The target is a DUF309 domain-containing protein from Bdellovibrionota.

Target sequence: MDNAKHRAYDVPMINRYTTKELPLYAHIPGETPHPKKSGGHSEGVPDPVTQEINDSNWQTHEDYLYGVDLFNLKFYWESHVWWEAVWKACPKGPERDFIQGLIKVSAAALKSRMNEADIAKDHALRAHELMAAKFVSQQSAFGVSSHWWNTIKTTHDEPLELSFE

Starting minibinder: MSPLQRRLRELARQYREARRSLEALGRFHRELNRAARAGDQGAADLARIYLAEQRRGGLPDPDDLERYVEEYR

The two are predicted to dock like this:
């Protein structure tokens, strides 16, 4: 018997921005237990509450960055939850709209996993609009490049990884 | 067969059975987490594998988990 613990089942390296523990599974409505119900990975856990994000704090905003980690690992329902907490903490303005755009990108990816491609495309188009104000005079917002932003309408079923390099 | 490998086989079989319903999956997930937190090395190892297989899109294939356990050690 080969030493199977060193074979194809090792977790691939993904650049993470936080050390927060991952949920046991990525939720897909209809296919996995609802996270907040009995047997769900967040059973009995309140929704997160956090602080606003801005140009001066995003590099140390752990809850925003945890949303990025979840998104990059394809935990799209969970990234939606964490970015929604950030969105709720933001005053009205381009920062709030930008986070709402990110939420819509994760929703588009989730709808694609649910085989709802038309809805996924609509979400991606709306996300592109919501994020636009931050890119009027900047080529990067909260680490997200305008290049990545320009891809979301064509990669809506499996968005590119967010890399802050 | 080592005790660890026996435990992994049992857990992989429990996962296959749990795929029958969302309620059964919920019980499987709760028990897997409870056992891993209590120091069950087989549960901790399976949870790690379970997460890794989801990066390939959706729930792990029961055949893949069972194949991994058969090749483990």
């Amino acid at each position: 018997m080969d030493n199977a613990k060193h074979r194809a089942y090792d977790v691939p390296m993904i650049n993470r921005y936080t050390t927060k523990e991952l949920p046991l599974y990525a939720h897909i409505p209809g296919e996995t237990p609802h996270p907040k119900k009995s047997g769900g990975h967040s059973e009995g856990v309140p929704d997160p509450v956090t602080q606003e994000i801005n140009d001066s704090n995003w590099q140390t905003h752990e809850d925003y960055l945890y949303g990025v980690d979840l998104f990059n690992l394809k935990f799209y329902w969970e990234s939606h939850v964490w970015w929604e907490a950030v969105w709720k903490a933001c005053p009205k303005g381009p920062e709030r709209d930008f986070i709402q755009g990110l939420i819509k990108v994760s929703a588009a990816a989730l709808k694609s996993r649910m085989n709802e491609a038309d809805i996924a495309k609509d979400h991606a188009l709306r996300a592109h609009e919501l994020m636009a104000a931050k890119f009027v005079s900047q080529q990067s917002a909260f680490g997200v490049s305008s290049h990545w932003w320009n891809t979301i309408k064509t990669t809506h079923d499996e968005p590119l990884e967010l890399s802050f390099e | 067969m080592s005790p660890l490998q026996r435990r992994l086989r049992e857990l992989a079989r429990q996962y296959r059975e749990a795929r029958r319903s969302l309620e059964a999956l919920g019980r499987f997930h709760r028990e897997l987490n409870r056992a891993a937190r209590a120091g069950d090395q087989g549960a901790a190892d399976l949870a790690r594998i379970y997460l890794a297989e989801q990066r390939r899109g959706g729930l792990p294939d029961p055949d893949d988990l069972e194949r991994y356990v058969e090749e483990y050690r």

Every structure and binding outcome here comes from prediction, and none has been measured.

## Round 1

The E53Y and E71W changes come together as E53->Y + E71->W, whose predicted binding is far weaker than the starting design's. Binder E53 in helix 3 has no steady partner, and E71 in helix 4 only grazes target R7. With aromatics at both sites the complex cannot be placed reliably, which those sparse contacts do not explain.

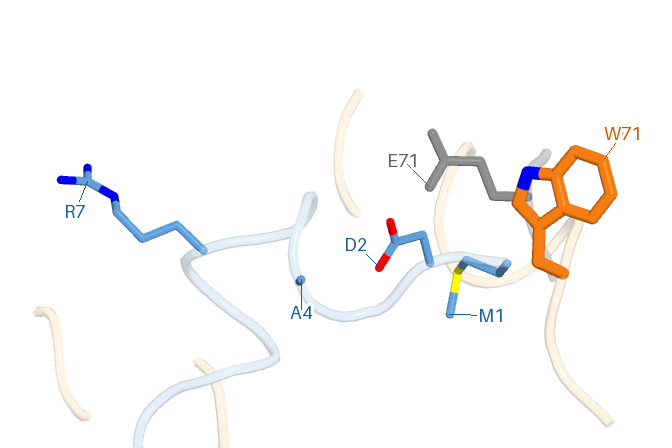
E71->W near target M1, D2, A4 and R7, with the old side chain gray, the new one orange and target residues blue. Dashes in these pictures mark polar contacts in a single prediction; the text follows the consensus of the predictions, so the two can differ.

## Round 2

I expect L32->M + G58->Y + Y72->E to weaken binding sharply. Binder L32 in helix 2 rests on target L24, loop residue G58 brushes target I28 and R113, and Y72 has no lasting contact. The variant finds no convincing fit, perhaps because the loop needs glycine's flexibility or the packing needs leucine's shape.

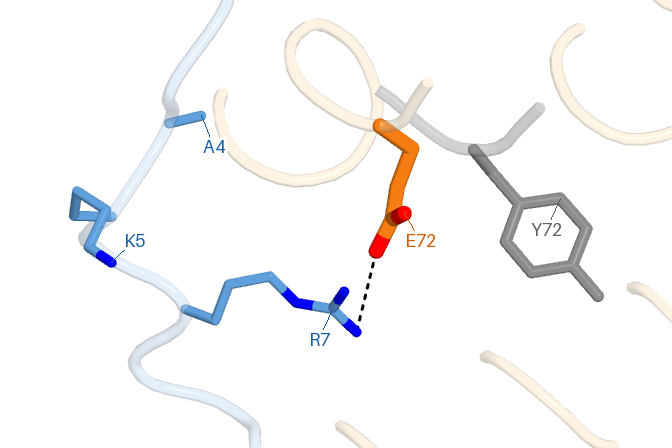
Y72->E near target A4, K5 and R7.

## Round 3

R48->F + E71->I renders the binder much less potent in the prediction. Binder R48 in helix 3 has no stable contact and E71 hardly reaches target R7, so lost contacts cannot account for the now uncertain docking.

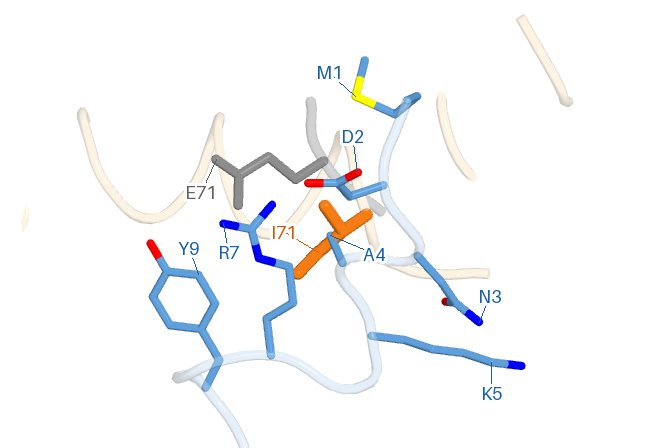
E71->I overlaid on the earlier pose, with target M1, D2, N3, A4, K5, R7 and Y9.

## Round 4

Under R48->K + Y50->L, modelled binding is far worse, with no dependable pose. The first swap keeps the charge at an unengaged site, while the second removes a helix 3 ring lying against target L24. I suspect the ring, though neither swap is tested alone.

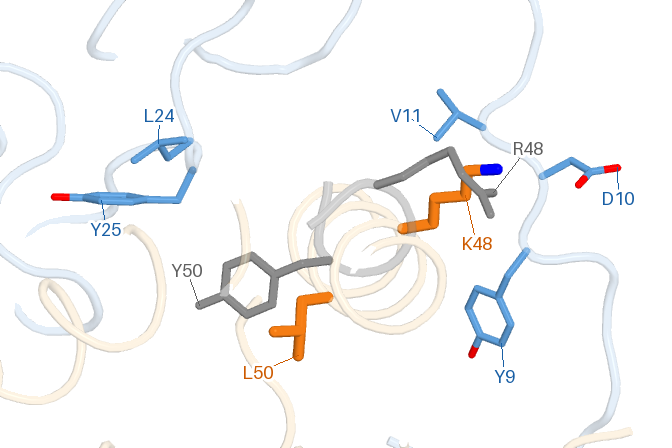
R48->K + Y50->L near target Y9, D10, V11, L24 and Y25.

## Round 5

A52->V + R73->K is predicted to enhance affinity. In helix 3, binder A52 sits against target V11, whereas the larger valine meets target Y9, plausibly a good surface for its methyl groups. The binder's last residue stays unengaged.

Elsewhere, binder Y50 gains target Y25, E53 hydrogen-bonds to target Y9, and Q54 leaves target L24 and Y25 to bond with the target's L73 backbone. Binder L51 loses target L24. Valine seems the likelier cause, but is not isolated, and both swaps carry forward.

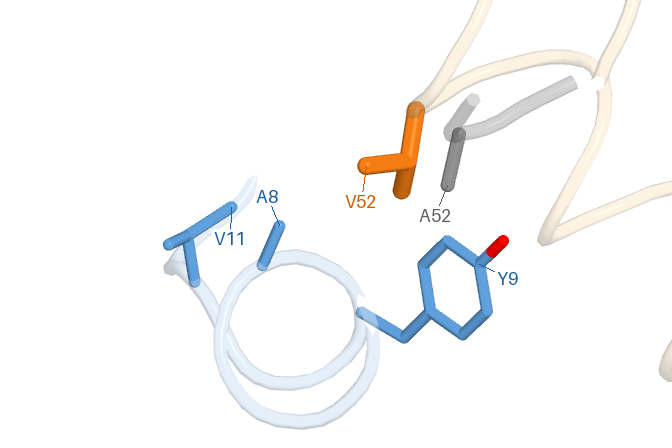
A52->V near target A8, Y9 and V11.

## Round 6

For L59->H + Y68->L + E71->L, computed binding is far weaker than that of the best design so far. Binder loop residue L59 gives up target T32, Y68 in helix 4 gives up target H6 and Y9, and E71 loses its faint touch on target M1 and H6. The binder shifts, gaining contacts at target Y9 and D10 while helix 2 sheds some at target L24, P33 and S38. The replaced side chains may help hold its orientation.

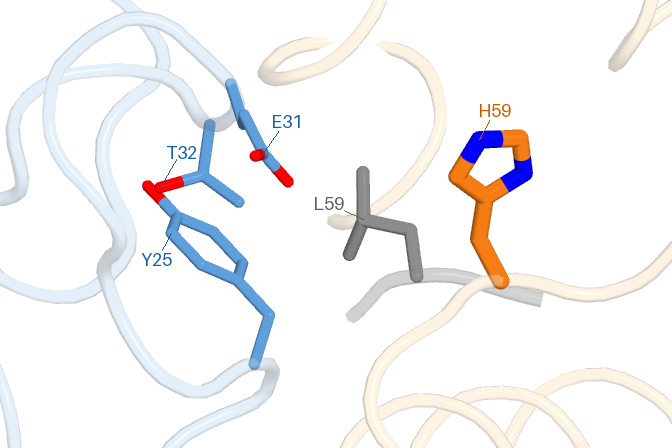
L59->H near target Y25, E31 and T32.

## Round 7

My expectation is that L22->E + R48->E + L51->S greatly weakens binding. Binder L22 in helix 2 lies on target T32 and P33, binder L51 nestles against target L22 and F75, and binder R48 skims target Y9 and V11. No credible pose remains, probably because charged and polar groups suit these largely nonpolar surfaces poorly.

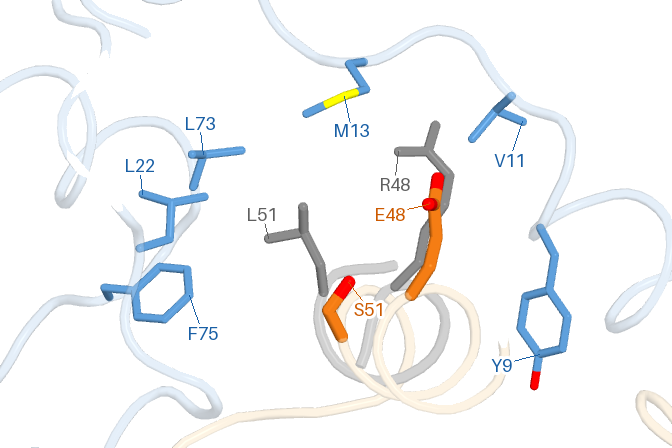
R48->E + L51->S overlaid on the earlier pose, with target Y9, V11, M13, L22, L73 and F75.

## Round 8

L22->E + R48->E leaves a far less potent binder, as modelled. Docking is unresolved even with binder L51 intact, so the glutamates suffice for the loss. The cause could be a carboxylate against target P33, the charge reversal near target Y9 and V11, or both.

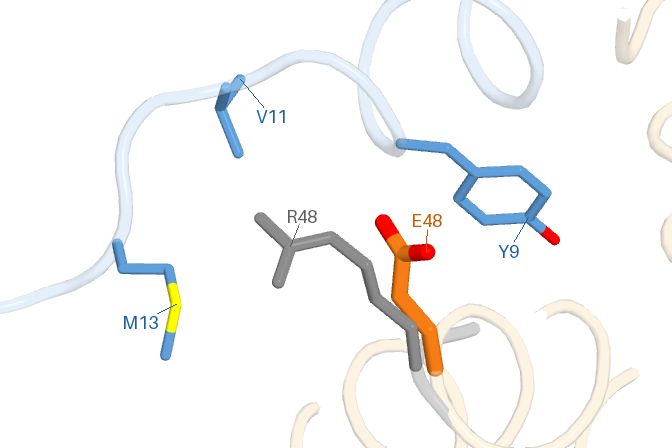
R48->E overlaid on the earlier pose, with target Y9, V11 and M13.

## Round 9

Under R37->T + Y50->R, predicted binding is much worse. Binder R37 in helix 2 just reaches target E21, and Y50 covers target L24 and Y25. The variant has no trustworthy placement. As in round 4, this suggests that the patch prefers a ring, though a second swap again clouds the reading.

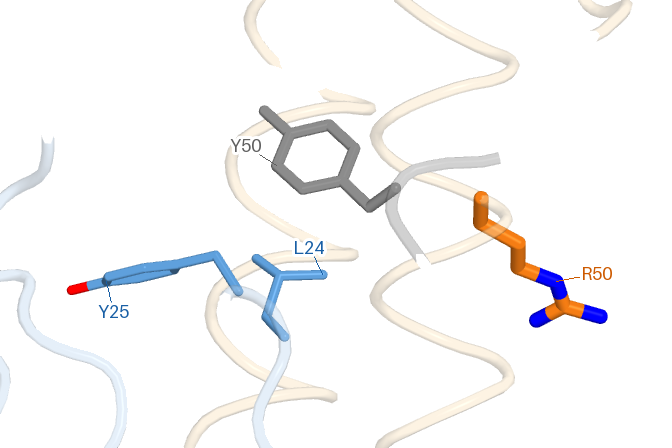
Y50->R overlaid on the earlier pose, with target L24 and Y25.

## Round 10

R37->L + R48->K + E71->Q substantially reduces computed affinity. Binder positions 37 and 48 lose their light contacts, and position 71 grazes target A8 and Y9 instead of M1 and H6. Binder Q54 regains the target L24 backbone, but Y50 lets go of target Y25, and V52's packing and E53's hydrogen bond at target Y9 disappear. Undoing these round 5 gains may explain the drop.

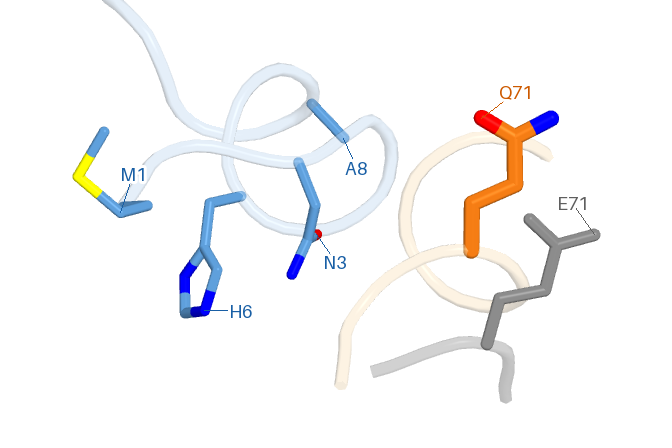
E71->Q near target M1, N3, H6 and A8.

## Round 11

The V52->F + R56->F variant is predicted to bind far more weakly than the best design so far. Binder F52 still meets target Y9, and position 56 in helix 3 exchanges a like-charge approach to target K5 for a glancing touch on target K74. The pose moves, however, parting binder Y50, L51 and E53 from target Y25, L22 and Y9, respectively. The rings may be too bulky for the previous seating.

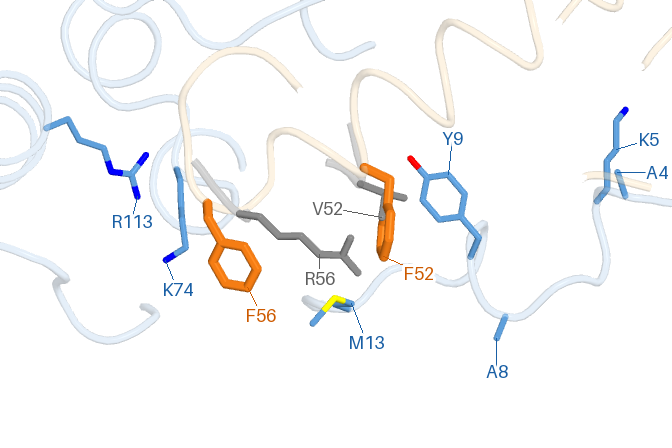
V52->F + R56->F near target A4, K5, A8, Y9, M13, K74 and R113.

## Round 12

I expect R37->L + E71->K to weaken binding considerably. The binder's marginal contacts with target E21, M1 and H6 vanish. Binder Q54 gains packing on target A26 but loses its bond to the target L73 backbone, and E53 loses its bond to target Y9. The damage therefore looks partly indirect.

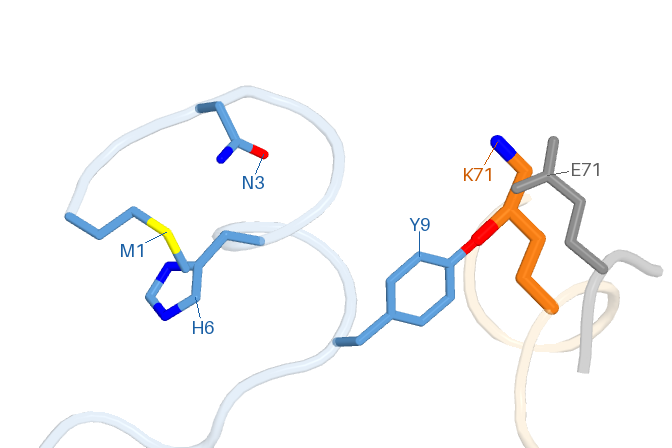
E71->K near target M1, N3, H6 and Y9.

## Round 13

R48->W + Y68->M makes the modelled binder much less potent. The tryptophan reaches target N3 and H6, but methionine fails to replace the tyrosine's packing on target H6 and Y9. The binder shifts and helix 3 exchanges partners, with Y50 losing target Y25. Together with round 6, this hints that binder Y68 steadies the pose.

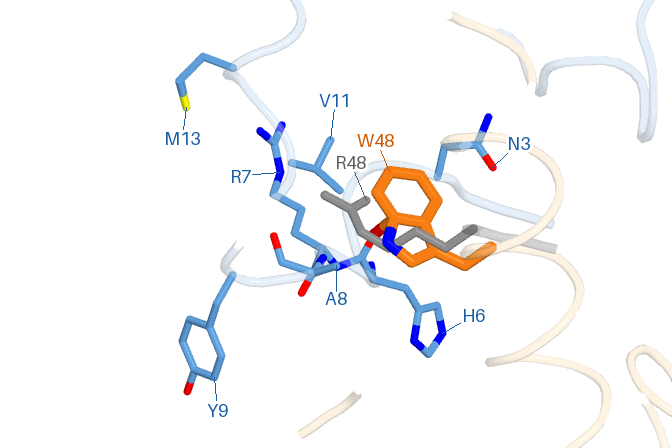
R48->W near target N3, H6, R7, A8, Y9, V11 and M13.

## Round 14

Under L22->A + L59->V + D64->E, predicted binding is better. Binder A22 keeps target P33 but releases T32, and V59 moves from target T32 to I28 and E31. In helix 4, binder D64's packing and salt bridge with target K5 give way to a light touch on target R7.

The binder reseats: L25 picks up target T32, Q54 settles on target A26, and R55 bonds to the target N72 backbone. Binder H29, R30 and L32 lose target P33, S38 and L24, respectively. Smaller nonpolar side chains may permit this fit, but no swap can be credited alone. All three carry forward.

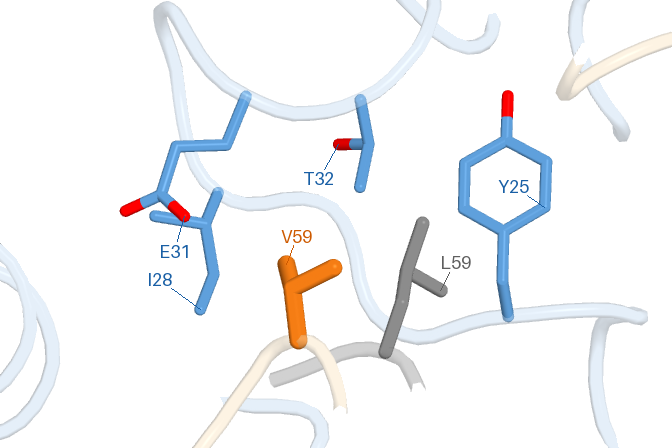
L59->V near target Y25, I28, E31 and T32.

## Round 15

E53->S + R55->K + E64->K brings a large predicted loss of affinity and leaves the docking undefined. Binder E53 forms a salt bridge with target R7, which E64 also brushes. Binder R55 in helix 3 lies along target I14, L73 and K74, bonds to the target N72 backbone and pairs with target E161. Lysine probably cannot reproduce arginine's hydrogen bonding, and removing acids beside target R7 may add to the cost.

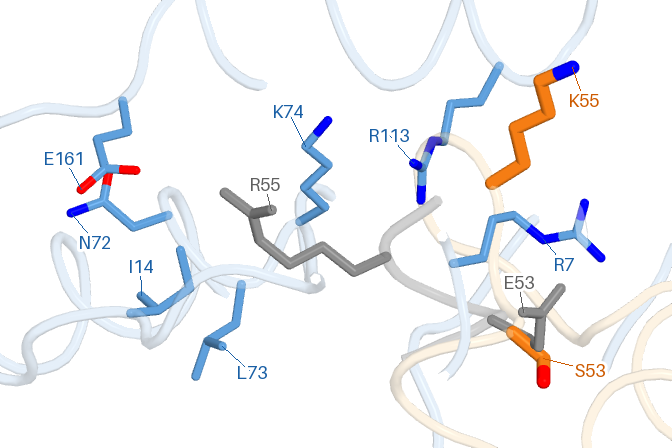
E53->S + R55->K overlaid on the earlier pose, with target R7, I14, N72, L73, K74, R113 and E161.

## Round 16

With E64->A + E71->D, computed binding is on par with that of the best design so far. Binder position 64 loses its slight contact with target R7, position 71 leaves target K5, and V52 slips off target V11. These contacts appear dispensable here, but the swaps are not kept.

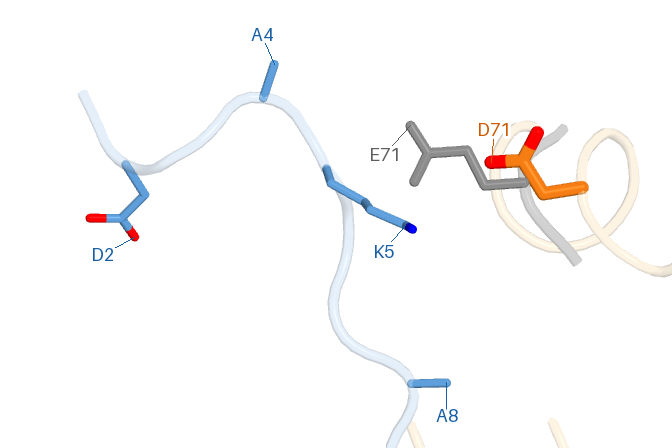
E71->D near target D2, A4, K5 and A8.

## Round 17

L51->P + E71->I is expected to weaken binding severely. The swaps remove the binder leucine against target L22 and F75 and the glutamate against target K5, and no reliable complex emerges. Proline lacks the backbone NH a helix uses, so disruption of helix 3 is my main suspect.

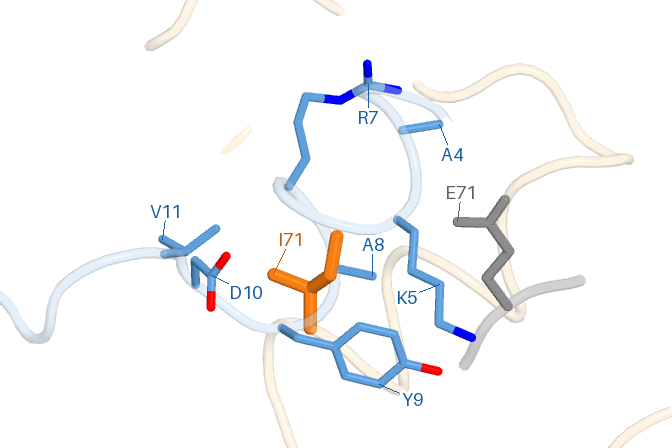
E71->I overlaid on the earlier pose, with target A4, K5, R7, A8, Y9, D10 and V11.

## Round 18

R56->Y + V59->I renders the binder far less potent by prediction. Binder R56 sits near the like-charged target R7, and V59 fits against target I28 and E31. Although that repulsion is removed, the pose becomes uncertain. Isoleucine may crowd the loop, or position 56 may tolerate aromatics poorly, as round 11 also hints.

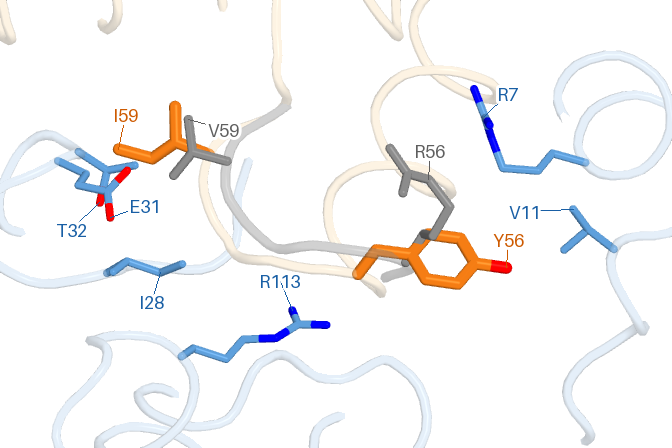
R56->Y + V59->I overlaid on the earlier pose, with target R7, V11, I28, E31, T32 and R113.

## The final design

The best design overall comes from round 14 and carries L22->A + A52->V + L59->V + D64->E + R73->K. Its complex is confidently modelled, and its predicted binding is far better than the starting design's.

Final sequence: MSPLQRRLRELARQYREARRSAEALGRFHRELNRAARAGDQGAADLARIYLVEQRRGGVPDPDELERYVEEYK

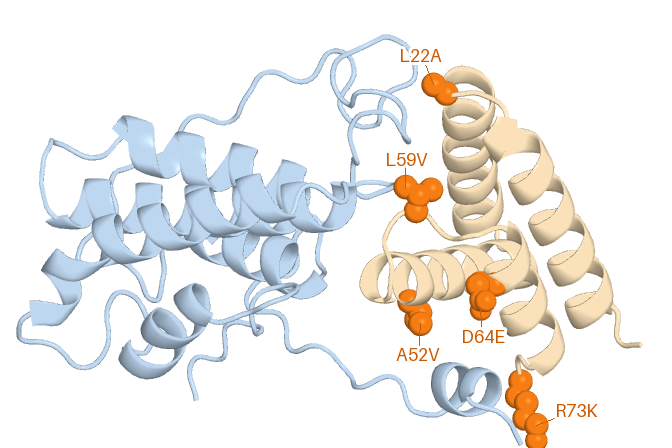
The whole final complex, with the target pale blue, the binder pale orange and side chains that differ from the start as orange spheres.

The predictions favor an interface centered on binder helix 3. It offers an aromatic at 50 for target Y25, leucine at 51 for target L22 and F75, a compact nonpolar residue at 52 near target V11, and an acid at 53 for target R7. Binder Q54 and R55 supply hydrogen bonds to the target backbone, and R55 also pairs with target E161.

Around that center, they favor modest nonpolar side chains at binder 22 and 59, facing target P33 and I28. Binder L25 rests on target T32 and P33, H29 on target L24 and Y25, and Y68 on target A8, while R37 pairs with target E21.

They disfavor polar groups on the nonpolar patches, proline in helix 3, and new aromatics at binder 48, 52, 53 or 56. Lightly engaged charges also deserve care, since every variant that replaces binder R48 or removes the acid at 71 fares much worse in prediction. All swaps come in combinations, so each single-position preference remains an inference.